# A nanobody against a bacterial DUF4242 domain-containing protein

The nanobody covered a mostly helical surface of its target, a bacterial DUF4242 domain-containing protein. Nonpolar and charged side chains lay side by side there, bordered by loops.

Target sequence: MSYFVVQRDLPGITPDQLTGAGLRAKTCAAEMSQEGQPLRWLRSYFLPEKEQTHCYFEGPNIEAVKELNQRAQIPFSSIFEVQELTPEVV

Starting nanobody: EVQLVESGGGLVQPGGSLTLSCAASGSTSSIDIMAWYRQAPGKKRELVAGISSSGVTVYMDSVKGRFTISRDNAKNSVYLQMNSLRAEDTAVYYCAAVDSEGSWTFYWGQGTLVTVSS

This is the structural model for those sequences.
Amino acid sequence: MSYFVVQRDLPGITPDQLTGAGLRAKTCAAEMSQEGQPLRWLRSYFLPEKEQTHCYFEGPNIEAVKELNQRAQIPFSSIFEVQELTPEVV
Amino acid sequence: EVQLVESGGGLVQPGGSLTLSCAASGSTSSIDIMAWYRQAPGKKRELVAGISSSGVTVYMDSVKGRFTISRDNAKNSVYLQMNSLRAEDTAVYYCAAVDSEGSWTFYWGQGTLVTVSS
């Protein structure tokens, strides 16, 4: 299991639209996990000045994260594997 | 445009049960996910349960095993069976729906009050 960041350009997105996108992501992650592709949405940060989100997932591979976003029909500009750094481990 | 109408709220004793219903009307053909949220006084609105058109469900942890969300796609309706109710479940419950098409349009109902009290 690895960590991934999904970056999205969402010009003009409203708070209700962000809520809807999140509910779709959560539901699609549950569906894919039931199919044997364990995915977890960990957290997202919305960057209001840039109108972008940075969304963090735990999953088996980048292809599973791509499939989640395709099923949820949420646009993204990039997906990268990342490593988590926390104050507890530095 | 979609309208959501909830029903089934009321006063119930701890350990009791209620069923909430919500019917969607209007431009319903692209509604993908229906959900229940709740808001207790002084708290943020929180997701209780959600269900996709294919029947996939999500629940908040505190209601798992006690609440069941179900859906009738032909009637564009969603239901929340609430069992083993606790005082902490007291809140206004809101039906919600999310459009599958491009904009992720999110629709809210007016809310129905559930009070769990002895």
């Amino acid at each position: 299991m690895s960590y991934f960041v999904v970056q999205r350009d969402l010009p003009g997105i409203t708070p209700d639209q962000l809520t809807g996108a999140g509910l779709r992501a959560k539901t699609c992650a549950a569906e894919m996990s039931q199919e044997g592709q364990p995915l977890r949405w960990l957290r997202s940060y919305f960057l209001p000045e840039k109108e972008q989100t940075h969304c963090y997932f735990e999953g088996p591979n980048i292809e599973a994260v791509k499939e989640l976003n395709q099923r949820a029909q949420i646009p993204f500009s990039s997906i990268f594997e990342v490593q988590e750094l926390t104050p507890e481990v530095v | 445009e979609v309208q959501l109408v909830e029903s089934g709220g009321g006063l119930v004793q701890p350990g009791g049960s209620l069923t909430l219903s919500c019917a969607a009307s209007g431009s319903t053909s692209s509604i993908d996910i229906m959900a229940w949220y709740r808001q207790a006084p002084g708290k943020k609105r929180e997701l209780v349960a959600g269900i996709s058109s294919s029947g996939v469900t999500v629940y908040m942890d505190s209601v798992k095993g006690r609440f069941t969300i179900s859906r009738d796609n032909a009637k564009n309706s969603v239901y929340l069976q609430m069992n083993s109710l606790r005082a902490e479940d007291t809140a206004v419950y809101y039906c919600a729906a999310v459009d599958s098409e491009g904009s992720w349009t999110f629709y809210w109902g007016q809310g129905t009050l559930v009070t769990v009290s002895s």

Every structure and binding outcome described here was computed rather than measured. Numbering runs sequentially along each chain, without an antibody scheme.

Initially, CDR1 lay against target L23, R24 and T27, CDR2 reached target K26 through E31, and CDR3 spanned the helix around target G20 and the nearby loops. Each candidate was made from, and compared with, the best design so far, called the reference.

## S to R at position 103

The predicted affinity of the candidate with S to R at position 103 came out ahead of the reference. In CDR3, serine had hydrogen-bonded through its backbone to target Q17. Arginine rested against target I13 and Q17 and bonded to the backbone of P11, suggesting that its longer reach helped. The change was kept.

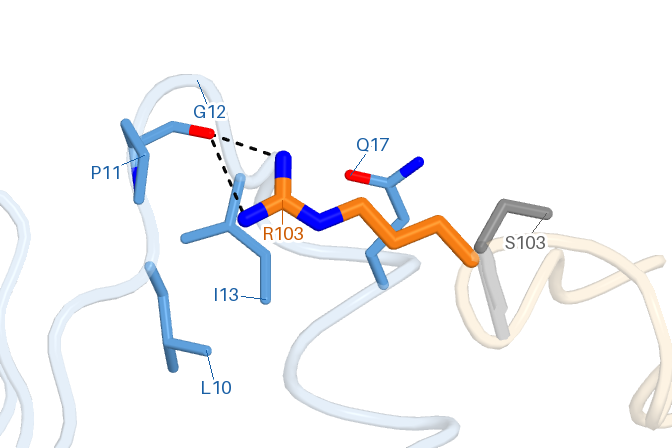
S (gray) to R (orange) at position 103, with target residues including P11, I13 and Q17 in blue. Only one of the repeated predictions is pictured each time, with dashes for its possible hydrogen bonds; a bond that most other predictions lack is treated as absent in the text.

## S to M at position 100

Under S to M at position 100, predicted binding was essentially unaffected. This CDR3 serine had only grazed target R24, whereas methionine lay against R24 and Q73. Binder V56, V58 and V98 lost packing contacts, perhaps cancelling the gain. Serine stayed.

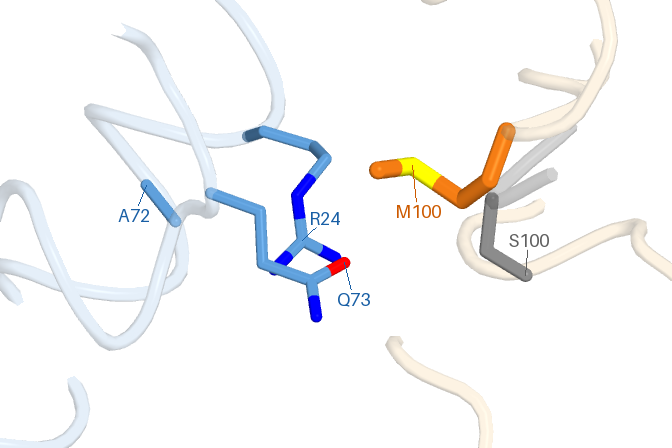
S to M at position 100, with target R24, A72 and Q73.

## W to Y at position 104 and F to Y at position 106

The candidate bearing W to Y at position 104 and F to Y at position 106 underperformed the reference in the predictions and was dropped. In CDR3, W104 had nestled among target residues including L10, I13, I74 and P75, while F106 covered target D16, T19 and G20. The candidate could not be placed reliably, so its contacts offered no explanation.

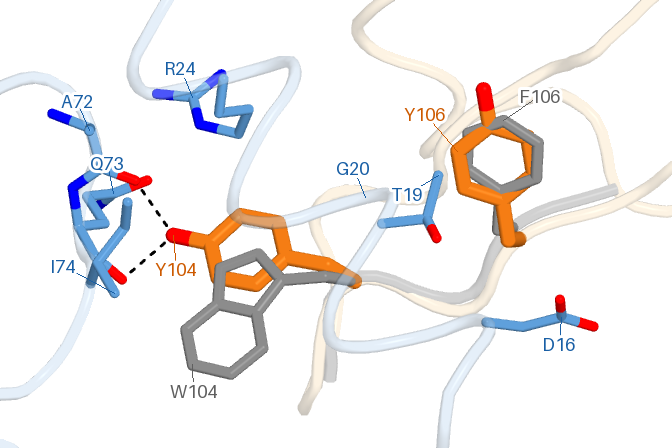
W to Y at position 104 and F to Y at position 106, with target D16, T19, G20 and I74.

## I to P at position 33

With I to P at position 33 in place, the candidate was predicted to outbind the reference, and replaced it. Both CDR1 residues touched target L23, R24 and T27. Nearby, binder A35 gained contact with target L23, while binder S52 and the backbone of binder D32 gained hydrogen bonds to target E31 and R24, respectively. Proline's rigid ring may have favorably shaped the loop, although some CDR3 packing disappeared.

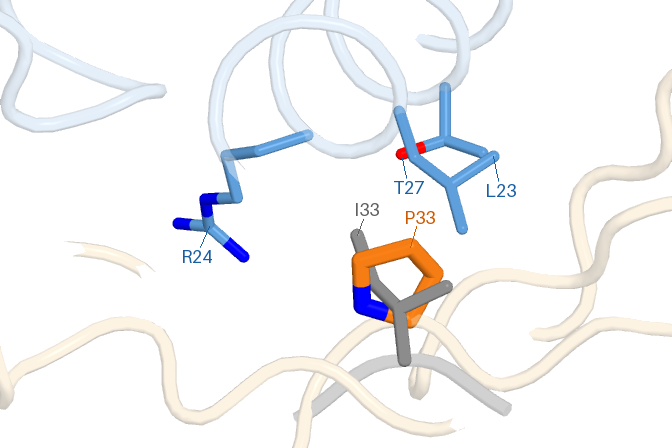
I to P at position 33, with target L23, R24 and T27.

## D to E at position 32 and W to T at position 104

Consider D to E at position 32 with W to T at position 104. Predicted affinity was sharply lowered, and neither change was kept. In CDR1, a salt bridge to target R24 gave way to a glutamate near the similarly charged target E31. Threonine retained only target G20 from tryptophan's broad footprint. Either change could have been costly.

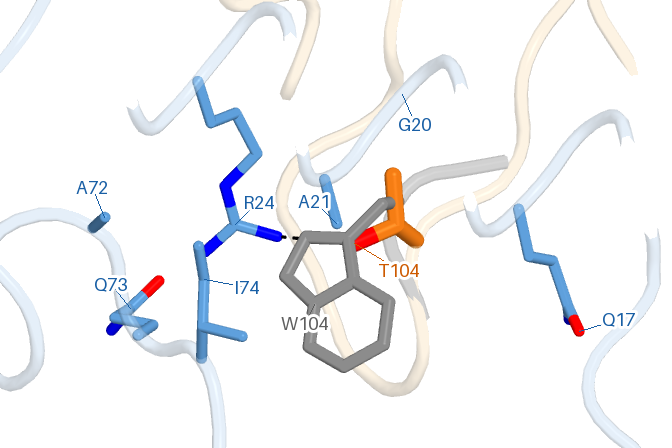
W to T at position 104, with target G20, A21 and I74.

## P to E at position 33 and V to N at position 58

The computed affinity with P to E at position 33 and V to N at position 58 came out far behind, leaving the reference in place. Glutamate added a salt bridge to target R24, but binder D32 lost its backbone hydrogen bond there, and binder S54 lost its bond to target E31. Position 58, in CDR2, made only glancing contact either way. An added charge pair evidently did not guarantee improvement.

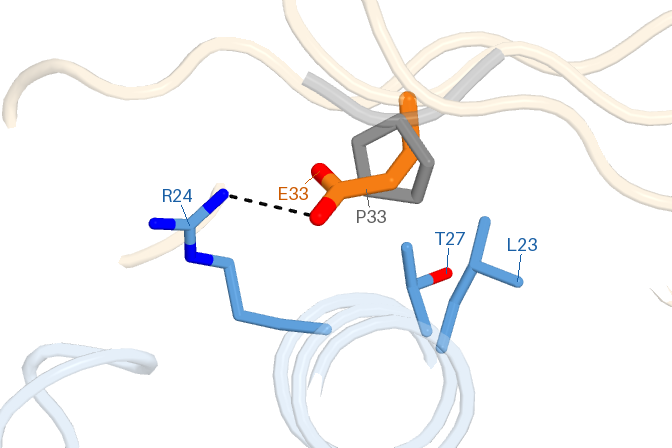
P to E at position 33, with target L23, R24 and T27.

## P to V at position 33 and R to K at position 103

Under P to V at position 33 and R to K at position 103, modelled binding was worse, and the pair was dropped. Valine kept proline's partners, but the neighboring hydrogen bonds that had arrived with proline vanished. Lysine preserved the positive charge yet exchanged arginine's bond to target P11 for a backbone bond to target Q17. Their effects could not be separated.

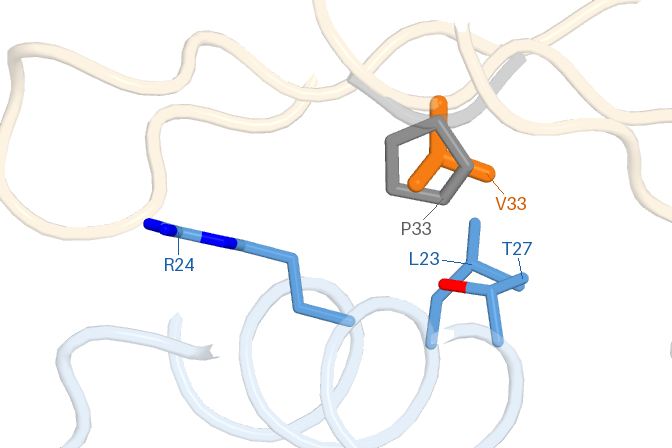
P to V at position 33, with target L23, R24 and T27.

## T to P at position 105 and F to V at position 106

The candidate bearing T to P at position 105 and F to V at position 106 outperformed the reference in predicted binding. Neither residue at CDR3 position 105 touched the target consistently. Valine kept contact with target T19 but relinquished D16 and G20. In the binder's framework, W108 now hydrogen-bonded to target D16, and Y37 met target L23. A stiffer, less bulky loop may have let the framework settle closer. Both changes were carried forward.

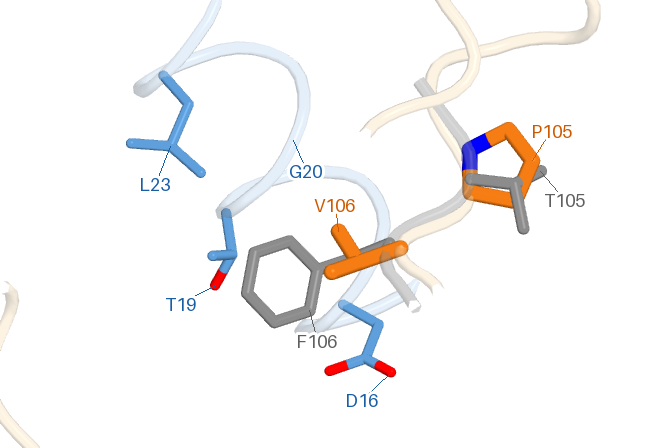
T to P at position 105 and F to V at position 106, with target D16, T19, G20 and L23.

## S to F at position 54 and S to E at position 100

With S to F at position 54 and S to E at position 100, the candidate was predicted to underperform the reference. Phenylalanine, in CDR2, could not supply serine's hydrogen bond to target E31. Glutamate gained a salt bridge to target R24, while binder Y37 and R103 lost contacts. The losses apparently outweighed the gain, and both serines stayed.

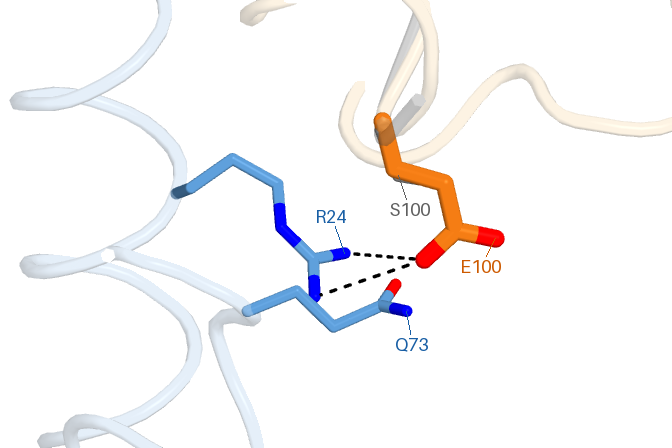
S to E at position 100, with target R24 and Q73.

## P to W at position 33 and V to Y at position 58

Consider P to W at position 33 with V to Y at position 58. Expected affinity was greatly lowered, and the reference stood. Proline had rested on target L23, R24 and T27, and valine on target K26. The aromatic rings may have been too bulky, but no dependable model of the complex emerged to show this.

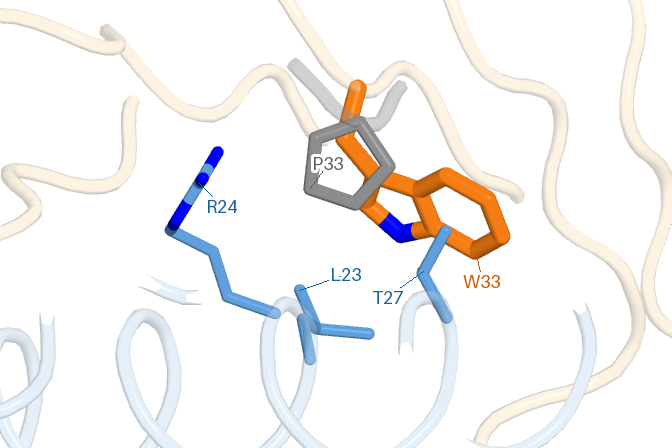
P to W at position 33, with target L23, R24 and T27.

## V to H at position 56

The predicted affinity with V to H at position 56 came out behind the reference. This CDR2 valine had touched target A30, E31 and Q34, and histidine lost A30. A polar ring probably suited that alanine's methyl group less well, and valine was retained.

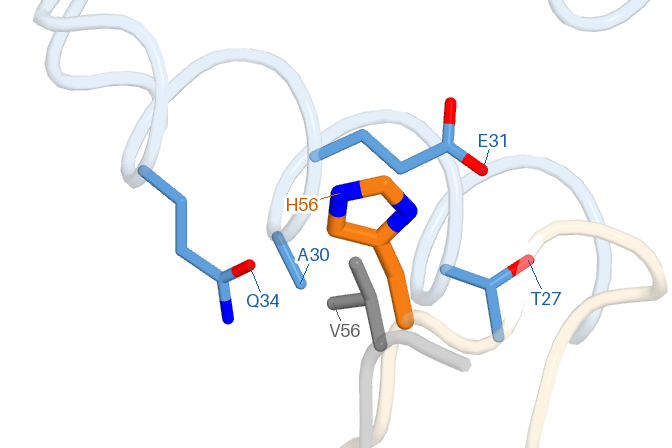
V to H at position 56, with target A30, E31 and Q34.

## S to Y at position 52

Under S to Y at position 52, computed binding was far worse. Serine's hydrogen bond from CDR2 to target E31 was replaced by packing against target T27 and C28 and a bond to the backbone of R24. Binder D32 lost its salt bridge, and binder P33 and A35 lost contacts, suggesting that the ring displaced CDR1. The change was dropped.

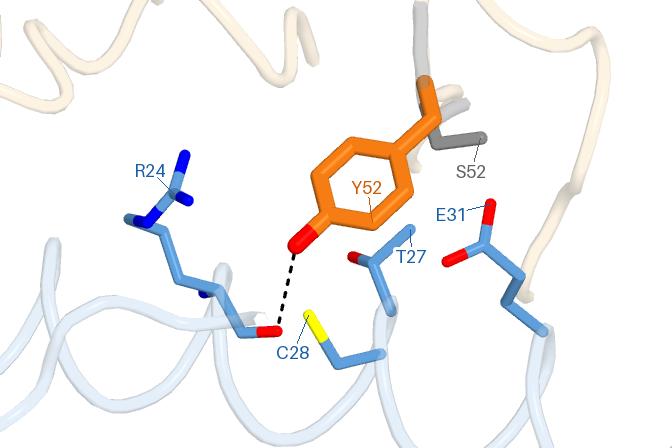
S to Y at position 52, with target R24, T27, C28 and E31.

## S to N at position 52

The candidate bearing S to N at position 52 performed like the reference in the predictions and was not adopted. Asparagine only brushed target T27 and E31, without serine's hydrogen bond. Modest size therefore seemed to matter more here than that bond.

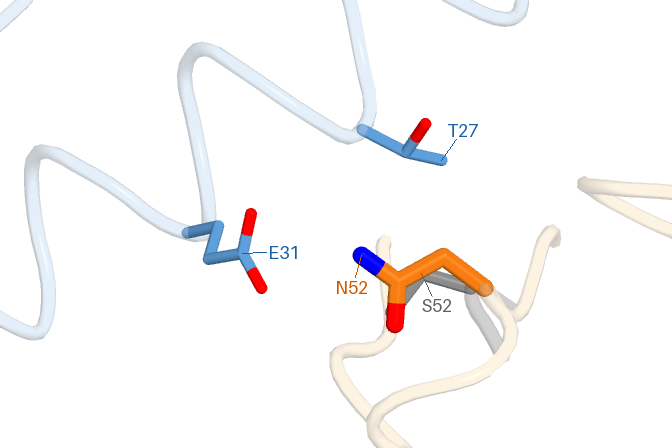
S to N at position 52, with target T27 and E31.

## D to L at position 32

With D to L at position 32 in place, the candidate was predicted to fall far short of the reference. Aspartate had held target R24 through a salt bridge and a backbone hydrogen bond. No reliable arrangement emerged for leucine, so blaming the lost charge remained an inference. Aspartate stayed.

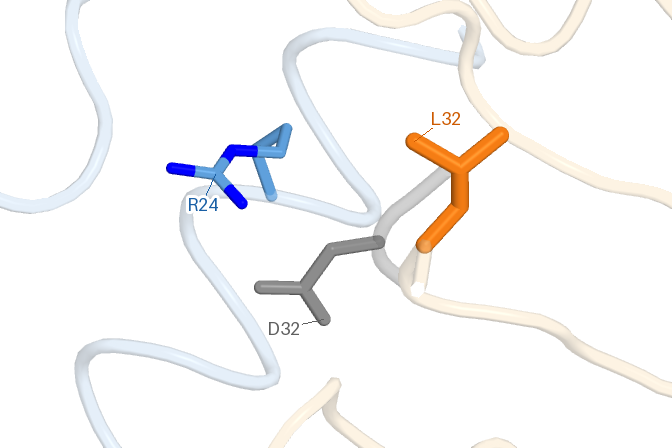
D to L at position 32, superimposed on the reference's pose, with target R24.

## P to Y at position 33

Consider P to Y at position 33. Modelled affinity was steeply lowered, and proline stayed. Tyrosine still touched target L23, R24 and T27, but surrounding contacts shifted, and the hydrogen bonds from binder S52 and the D32 backbone disappeared. This again suggested that position 33 acted by positioning its neighbors.

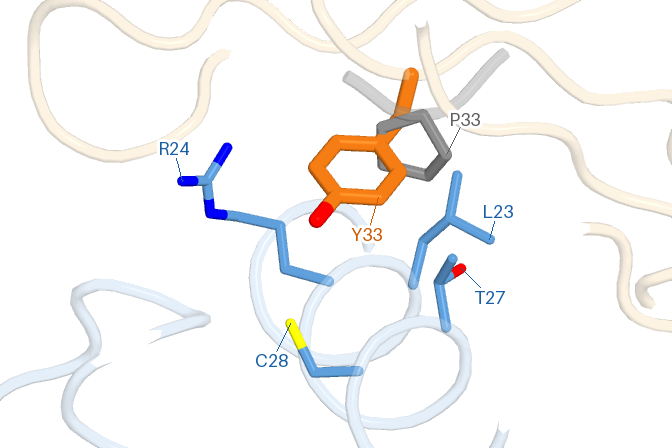
P to Y at position 33, with target L23, R24, T27 and C28.

## W to V at position 104

The predicted affinity with W to V at position 104 came out behind the reference. Tryptophan had contacted target L10, I13, G20, A21, I74 and P75, whereas valine reached only G20. Although nonpolar, it was presumably too small to span helix and loops, and it was not kept.

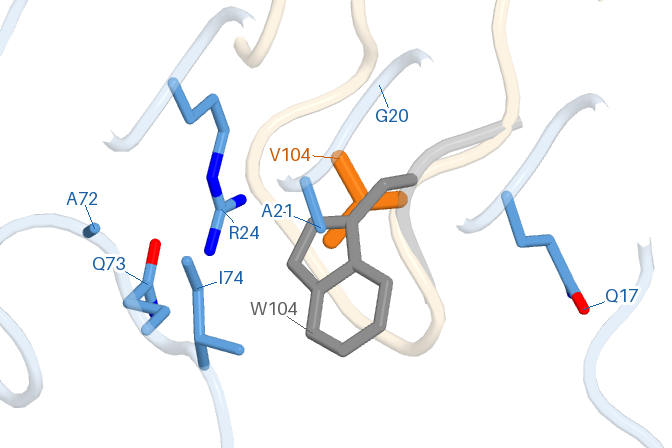
W to V at position 104, with target G20, A21 and I74.

## What the target wants from a binder

The best design combined I to P at position 33, S to R at position 103, T to P at position 105 and F to V at position 106. It was predicted to bind far better than the start, with a confidently modelled interface.

Final sequence: EVQLVESGGGLVQPGGSLTLSCAASGSTSSIDPMAWYRQAPGKKRELVAGISSSGVTVYMDSVKGRFTISRDNAKNSVYLQMNSLRAEDTAVYYCAAVDSEGRWPVYWGQGTLVTVSS

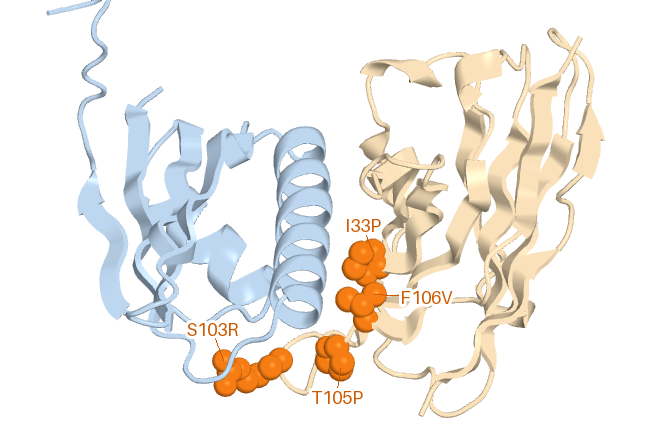
The final complex, with the target pale blue, the binder pale orange and side chains differing from the start as orange spheres.

The predictions favored compact binder residues along the helix: D32 pairing with target R24, rigid P33 over target L23 and T27, a small polar residue at position 52, and nonpolar V56 beside target A30. Toward the loops they favored reach, with binder W104 covering a broad nonpolar patch and binder R103 bonding to the target backbone. Binder P105 and V106 were favored as a pair.

The predictions disfavored tyrosine's bulk at binder positions 33 and 52, leucine in place of the charge at 32, histidine at 56 and a small side chain at 104. New contacts did not reliably help when established ones were lost alongside them.